# Substitutions in a minibinder against an EthD domain-containing protein

The target is a bacterial EthD domain-containing protein.

Target sequence: MIKRVSFLRRKEGMDREAFLAHWTGPHAAIVRQLPGLRGLRFGRVQSWTPEEAAWDGVGEVWFDSIEAAHEAFATEPYLAMLIADRKLFIGEAQSCFVEEQTVVPPPDGR

Starting binder: SEEEEEIKIFIKKLAELIEKIEKKLSKEKRFEVIQKFFQIIDKNPNKSFKEIYKLLKKLADEYIKEK

Predicted structure:
């Protein structure tokens, strides 16, 4: 399983709560429709992040493989909507793909 | 609203462009172009949807021409 991690910064002048609302609402509604999506998590960056390096959010998306992720991000009908929606609220983004190794299971006990 | 209509037009035109890319380019080249689309959008937050489409189309056409 592979995870795409995305660090997002809001558009200049955009209210932070407006950014978070759009990201977790309309934007999430598009992302959840991506083919092959296995998981989706949004992290709201807290005030303890160094201010000069602060991102507003961290997005995490899971796929079965890097090939599955590449297909999701190259497949219509959702890709054009996703690209258009990003322009509404994102000022900067950086992303990577990671292969995870769980050392201590997370506490949320699903 | 007028902004909502502009967004719908952009989505329709971009979907057509992506379908053209799918037909003309290898899977690897297609993925490369799409990643550059994200970069163009993110690096030009103040450009209109029409201006952005023009940039995306230019990039896609260059890839298709060079193959």
């Amino acid at each position: 399983m592979i995870k795409r991690v995305s660090f997002l910064r809001r558009k200049e002048g955009m209210d932070r709560e407006a950014f978070l609302a759009h990201w977790t609402g309309p934007h999430a509604a598009i992302v959840r429709q991506l083919p092959g999506l296995r998981g989706l998590r949004f992290g709201r960056v807290q005030s303890w992040t160094p201010e000069e390096a602060a991102w507003d959010g961290v997005g995490e998306v899971w796929f079965d493989s890097i090939e599955a992720a590449h297909e999701a991000f190259a497949t219509e009908p959702y890709l054009a909507m996703l690209i258009a929606d990003r322009k509404l609220f994102i000022g900067e983004a950086q992303s990577c793909f990671v292969e995870e190794q769980t050392v201590v299971p997370p506490p949320d006990g699903r | 609203s007028e902004e909502e209509e502009e967004i719908k037009i952009f989505i329709k035109k971009l979907a057509e462009l992506i379908e053209k890319i799918e037909k003309k380019l290898s899977k690897e080249k297609r993925f490369e172009v799409i990643q550059k689309f994200f970069q163009i959008i993110d690096k030009n937050p103040n450009k209109s949807f029409k201006e952005i489409y023009k940039l995306l189309k230019k990039l896609a056409d260059e890839y298709i021409k060079e193959k």

All structures and effects on binding here are computed, not measured, and reflect how a structure prediction model judges each interface.

## Tyrosine in place of Leu14

How does tyrosine in the binder's first helix affect binding?

Prediction: The mutant is a far poorer predicted binder and is dropped. Leucine rests against target Ala80 and Ile83, whereas tyrosine meets Ala74, Glu76 and Leu79, with the binder docked differently. The larger ring probably does not fit the original site.

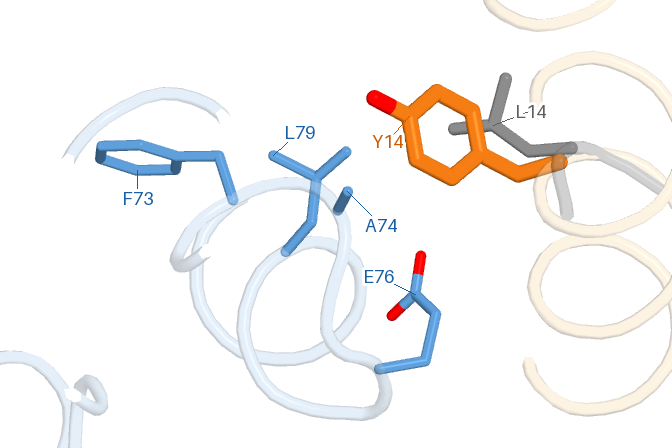
Tyrosine in place of Leu14 near target Ala74, Glu76 and Leu79, with the old binder overlaid on the new pose (old side chain gray, new orange, target blue). Dashes in these pictures mark polar contacts in a single prediction; the text counts only contacts that most of the models share.

## Tyrosine in place of Phe31

What does a hydroxyl on this second-helix ring do?

Prediction: It is predicted to strengthen binding and is kept. Phenylalanine touches only target His70. Tyrosine also reaches Glu71 and Ala74 and hydrogen-bonds to Glu71, suggesting that a ring with a donor suits this partly acidic patch.

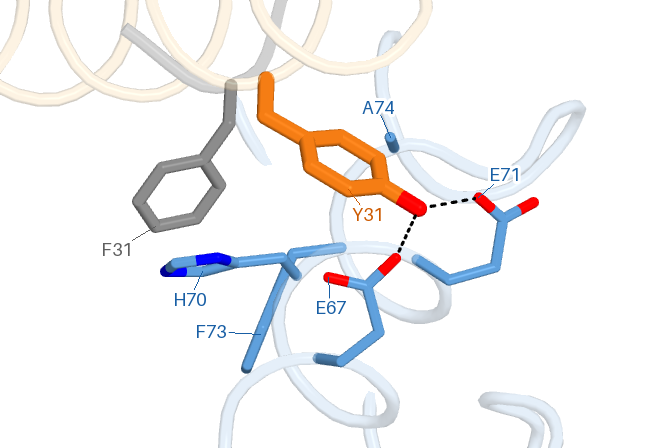
Tyrosine in place of Phe31, with target His70, Glu71 and Ala74.

## Tyrosine in place of Phe37

What about the same substitution farther along that helix?

Prediction: It is predicted to be neutral, so Phe37 stays. Either ring lies against target Ile83, and the hydroxyl finds no partner on the target.

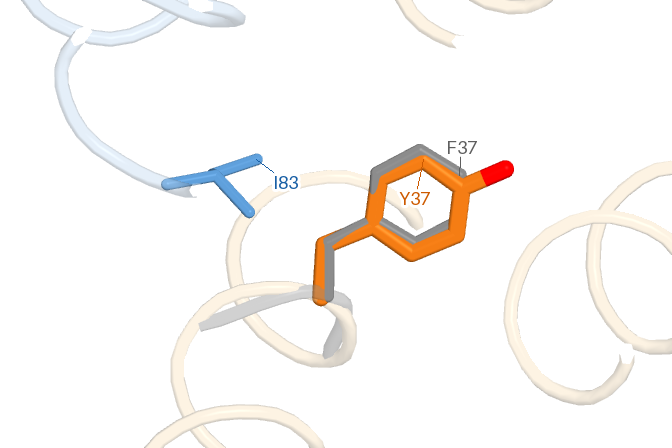
Tyrosine in place of Phe37, with target Ile83.

## Lysine in place of Ala15, histidine in place of Ile41, leucine in place of Phe49

How does one substitution in each helix play out?

Prediction: The trio is predicted to be strongly deleterious and is discarded. Lys15 meets target Glu76, which alanine only grazes. His41 keeps isoleucine's contacts with target Ile83 and Lys87, adding Arg86 and a hydrogen bond to the Lys87 backbone. Leu49 retains target Lys87 but loses Ala84 and Leu88. Lost nonpolar contact may outweigh the additions, though no single substitution can be blamed.

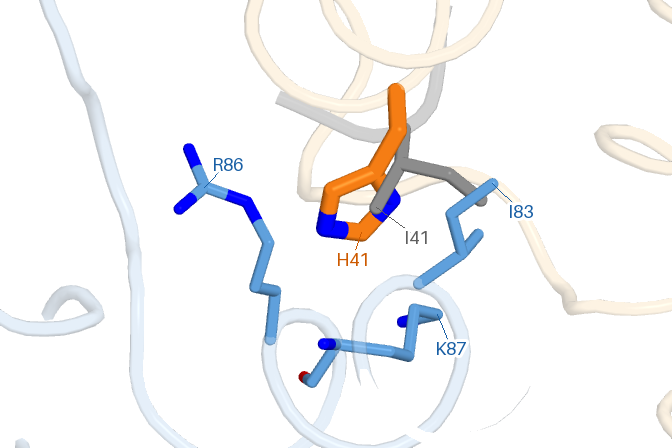
Histidine in place of Ile41, with target Ile83, Arg86 and Lys87.

## Serine in place of Pro45

What follows from serine in the loop between the binder's second and third helices?

Prediction: This mutant is a better predicted binder and becomes the best design so far. Serine keeps proline's backbone hydrogen bond to target Lys11, adds one to Lys87 and bonds to the Ile90 backbone, while contact with Gly91 disappears. Its flexibility and ability to donate hydrogen bonds may let the loop settle against the target.

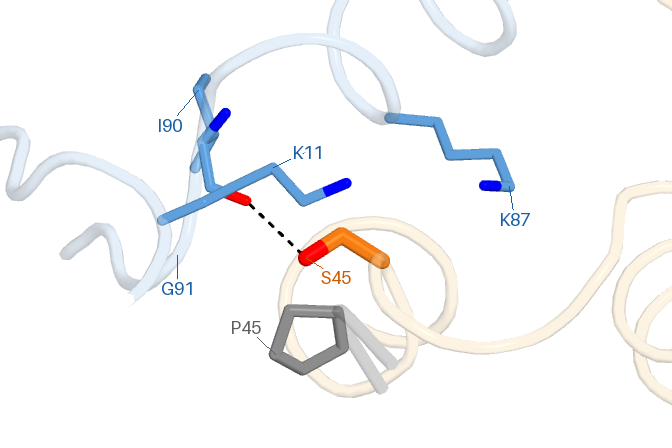
Serine in place of Pro45, with target Lys11, Lys87, Ile90 and Gly91.

## Lysine in place of Arg30, asparagine in place of Tyr31, tyrosine in place of Ile41

How does the second helix respond to these substitutions?

Prediction: They are predicted to weaken binding greatly and are rejected. Beforehand, Arg30 forms a salt bridge with target Glu71, Tyr31 covers His70, Glu71 and Ala74, and Ile41 touches Ile83 and Lys87. The mutant cannot be placed reliably on the target, so its contacts offer no explanation.

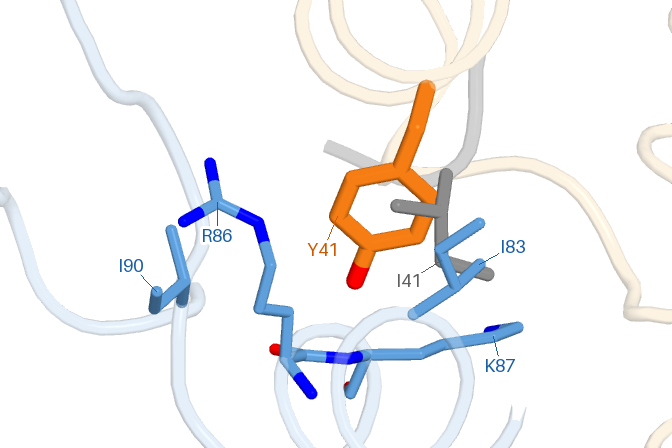
Tyrosine in place of Ile41, with target Ile83, Arg86, Lys87 and Ile90.

## Methionine in place of Phe37, valine in place of Ile41, tryptophan in place of Phe49

What comes of reshaping these nonpolar side chains?

Prediction: The combination is predicted to be beneficial, and all three carry forward. Met37 still touches target Ile83, and Val41 still touches Ile83 and Lys87. Trp49 keeps target Ala84 and Lys87 and recovers Leu88, which Phe49 loses when Ser45 comes in. The broader ring may help, but the credit cannot be divided.

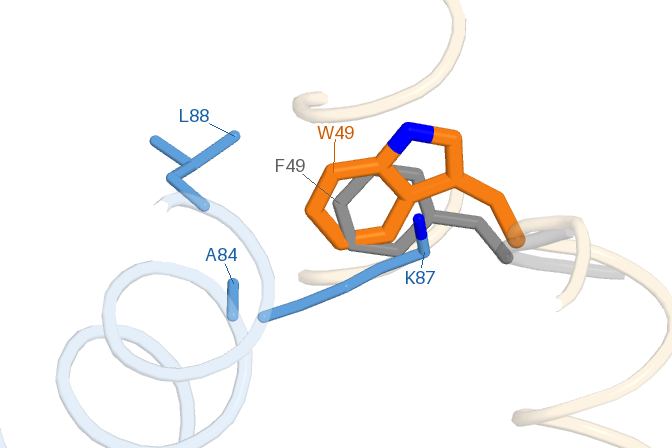
Tryptophan in place of Phe49, with target Ala84, Lys87 and Leu88.

## Threonine in place of Ala15

Does a small polar side chain in the first helix matter?

Prediction: Predicted binding is about the same, and Ala15 remains. Both residues only skim target Glu76 and Ala80.

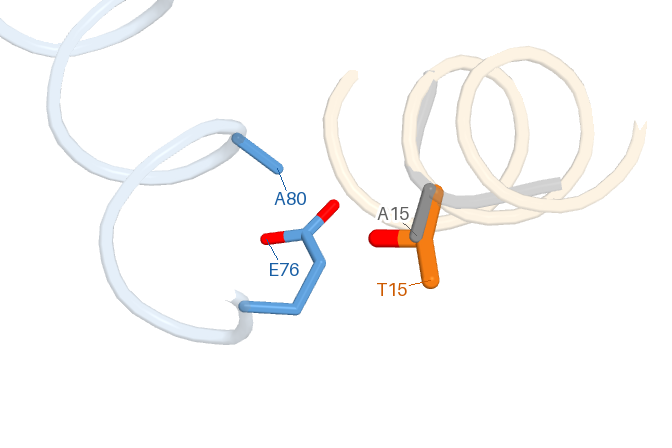
Threonine in place of Ala15, with target Glu76 and Ala80.

## Methionine in place of Val41

How does a longer side chain fare at this second-helix position?

Prediction: The mutant is a poorer predicted binder, so valine stays. Both touch target Ile83 and Lys87, but with methionine, binder Ser45 loses its hydrogen bond to the target's Ile90 backbone. The extra length may nudge the neighboring loop away.

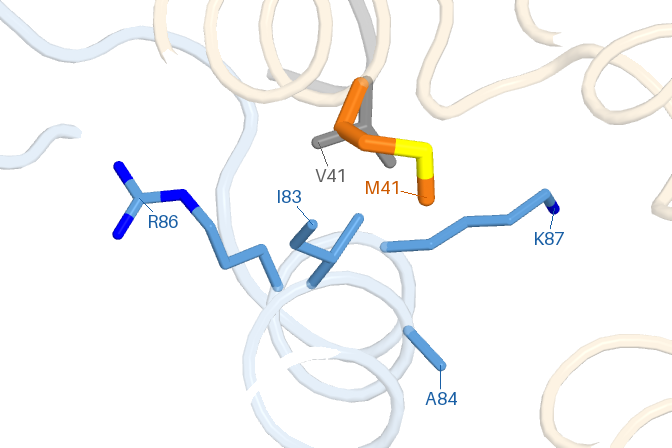
Methionine in place of Val41, with target Ile83, Arg86 and Lys87.

## Glutamate in place of Ile52

What does a negative charge in the third helix do?

Prediction: It is predicted to be deleterious and is not kept. Isoleucine leans against target Lys87, and glutamate forms a salt bridge with it instead. Meanwhile, binder Met37 loses target Ile83, and binder Phe38 loses Leu82 and Arg86. The charge pair apparently fails to repay the lost packing.

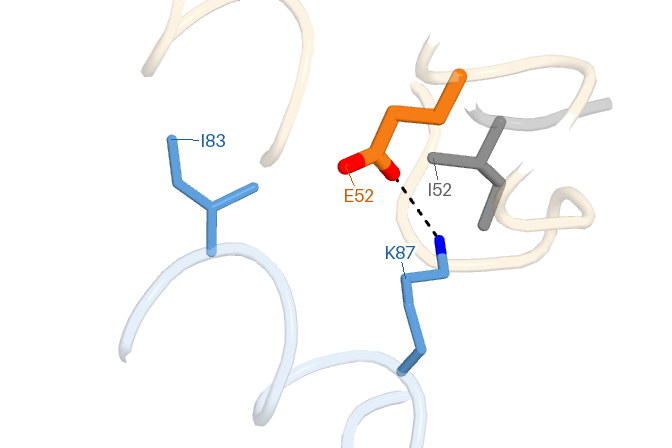
Glutamate in place of Ile52, with target Ile83 and Lys87.

## Tyrosine in place of Lys47

How does a ring at this loop position affect binding?

Prediction: The predicted effect is neutral, and Lys47 is retained. Both residues hydrogen-bond to target Lys87 through their own backbone, which probably makes the side chain unimportant.

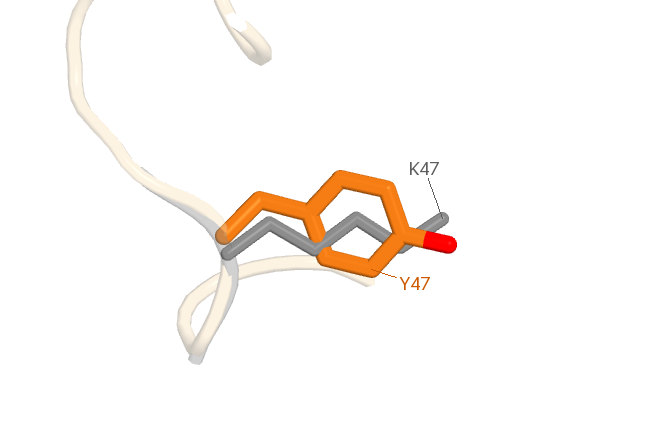
Tyrosine in place of Lys47, with no target residue close enough to draw.

## Tryptophan in place of Tyr31

What happens with a larger ring in the second helix?

Prediction: The mutant roughly ties the best design so far in predicted binding, so tyrosine stays. Tyr31 now hydrogen-bonds to target Glu67 and Glu71. Tryptophan trades these bonds for one to His70 and lies against Arg4, Phe73 and Phe97. The two arrangements seem comparably good.

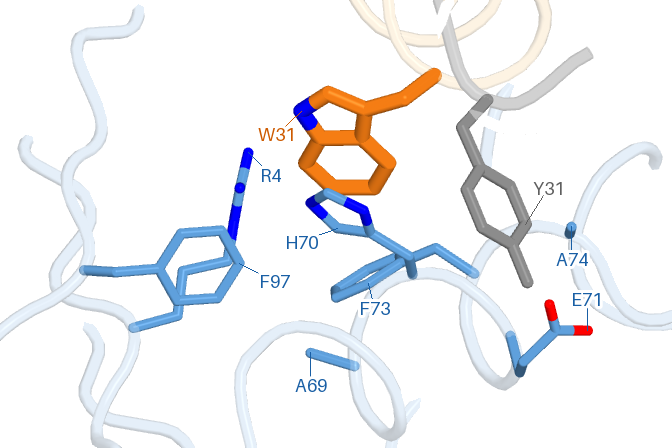
Tryptophan in place of Tyr31, with target Arg4, His70, Glu71, Phe73 and Phe97.

## Phenylalanine in place of Asp42

What results from swapping a charge for a ring late in the second helix?

Prediction: The swap is predicted to weaken binding and is set aside. Aspartate forms a salt bridge with target Arg86 and touches Ile90. Phenylalanine touches both, plus Glu92 and Ala93, but cannot pair with the charge, which likely matters more than the added surface.

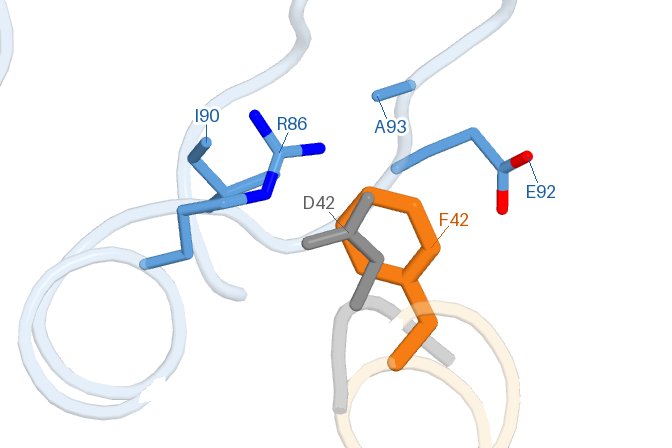
Phenylalanine in place of Asp42, with target Arg86, Ile90, Glu92 and Ala93.

## Glutamate in place of Lys50

Does reversing this third-helix charge have an effect?

Prediction: The reversal is predicted to be neutral and is not adopted. Neither residue makes a lasting contact with the target.

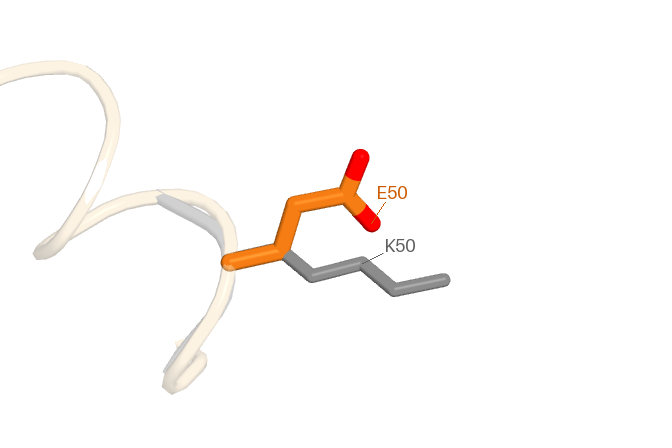
Glutamate in place of Lys50, with no target residue close enough to draw.

## Phenylalanine in place of Ile34

How does an aromatic side chain fare midway along the second helix?

Prediction: Predicted binding hardly moves, and Ile34 stays. Both side chains sit against target Ala74 and Leu79, a patch that seems to accept either shape.

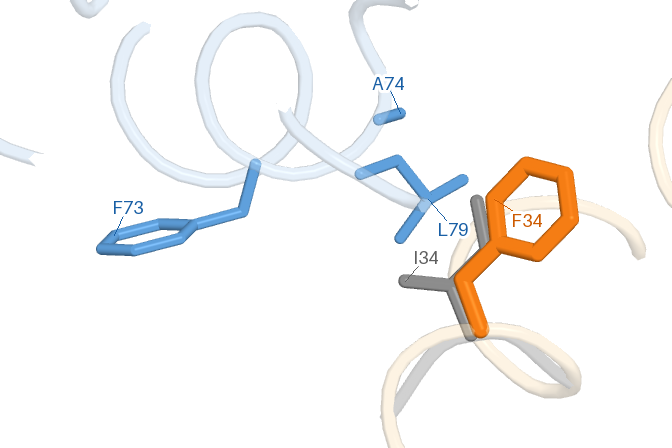
Phenylalanine in place of Ile34, with target Ala74 and Leu79.

## Glutamate in place of Lys27, proline in place of Ser45, proline in place of Ser48

What do a second-helix charge reversal and two loop prolines do?

Prediction: Together they give a poorer predicted binder and are dropped. Lys27 forms a salt bridge with target Glu67, whereas Glu27 sits near the like-charged Glu71. Pro45 keeps the hydrogen bond to target Lys11 but loses those to Lys87 and Ile90. Pro48 gives up a faint contact with target Lys87. Repulsion and lost loop bonds may both contribute, the latter matching serine's earlier advantage.

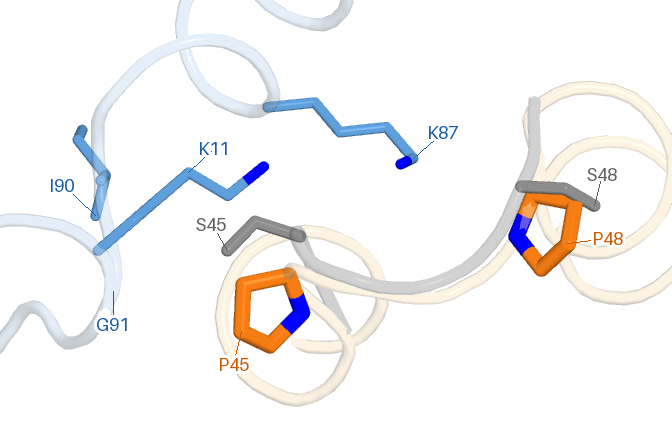
Proline in place of Ser45 and Ser48, with target Lys11, Lys87, Ile90 and Gly91.

## The overall best design

The best design carries Tyr31, Met37, Val41, Ser45 and Trp49. It is a far better predicted binder than the start, with a confidently modelled interface.

Final binder: SEEEEEIKIFIKKLAELIEKIEKKLSKEKRYEVIQKMFQIVDKNSNKSWKEIYKLLKKLADEYIKEK

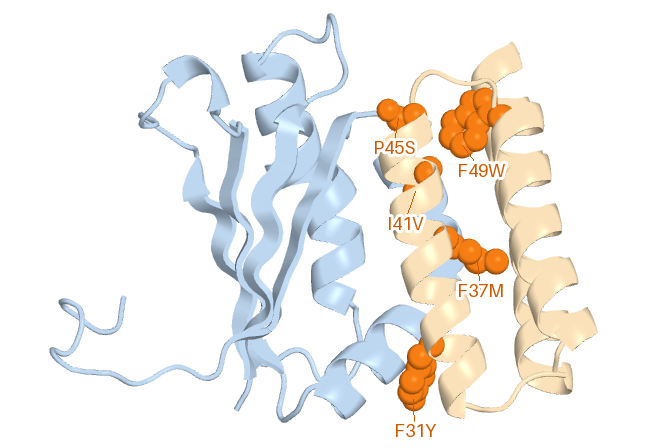
The final complex, with the target pale blue, the binder pale orange and side chains that differ from the start as orange spheres.

## What this target wants from a binder

The predictions favor nonpolar side chains along the target's helical surface from Leu79 to Leu88. Binder Phe10, Ile11, Leu14, Ile18, Ile34, Met37, Phe38, Val41, Trp49 and Ile52 cover it, although several are never varied. Leucine is preferred to tyrosine at binder position 14, and valine to methionine at 41. Tryptophan at 49 is supported only in combination.

Around that surface, the predictions favor matched polar groups. Binder Lys27 and Arg30 pair with target Glu67 and Glu71, position 31 suits an aromatic hydrogen-bond donor, and Asp42 pairs with target Arg86. Serine at binder position 45 links the loop to target Lys11, Lys87 and Ile90. Binder positions 15, 34, 47 and 50 tolerate the single substitutions tried.

The predictions argue against extra bulk at binder positions 14 and 41, a ring at 42, proline at 45, glutamate at 52 and, less certainly, a negative charge at 27.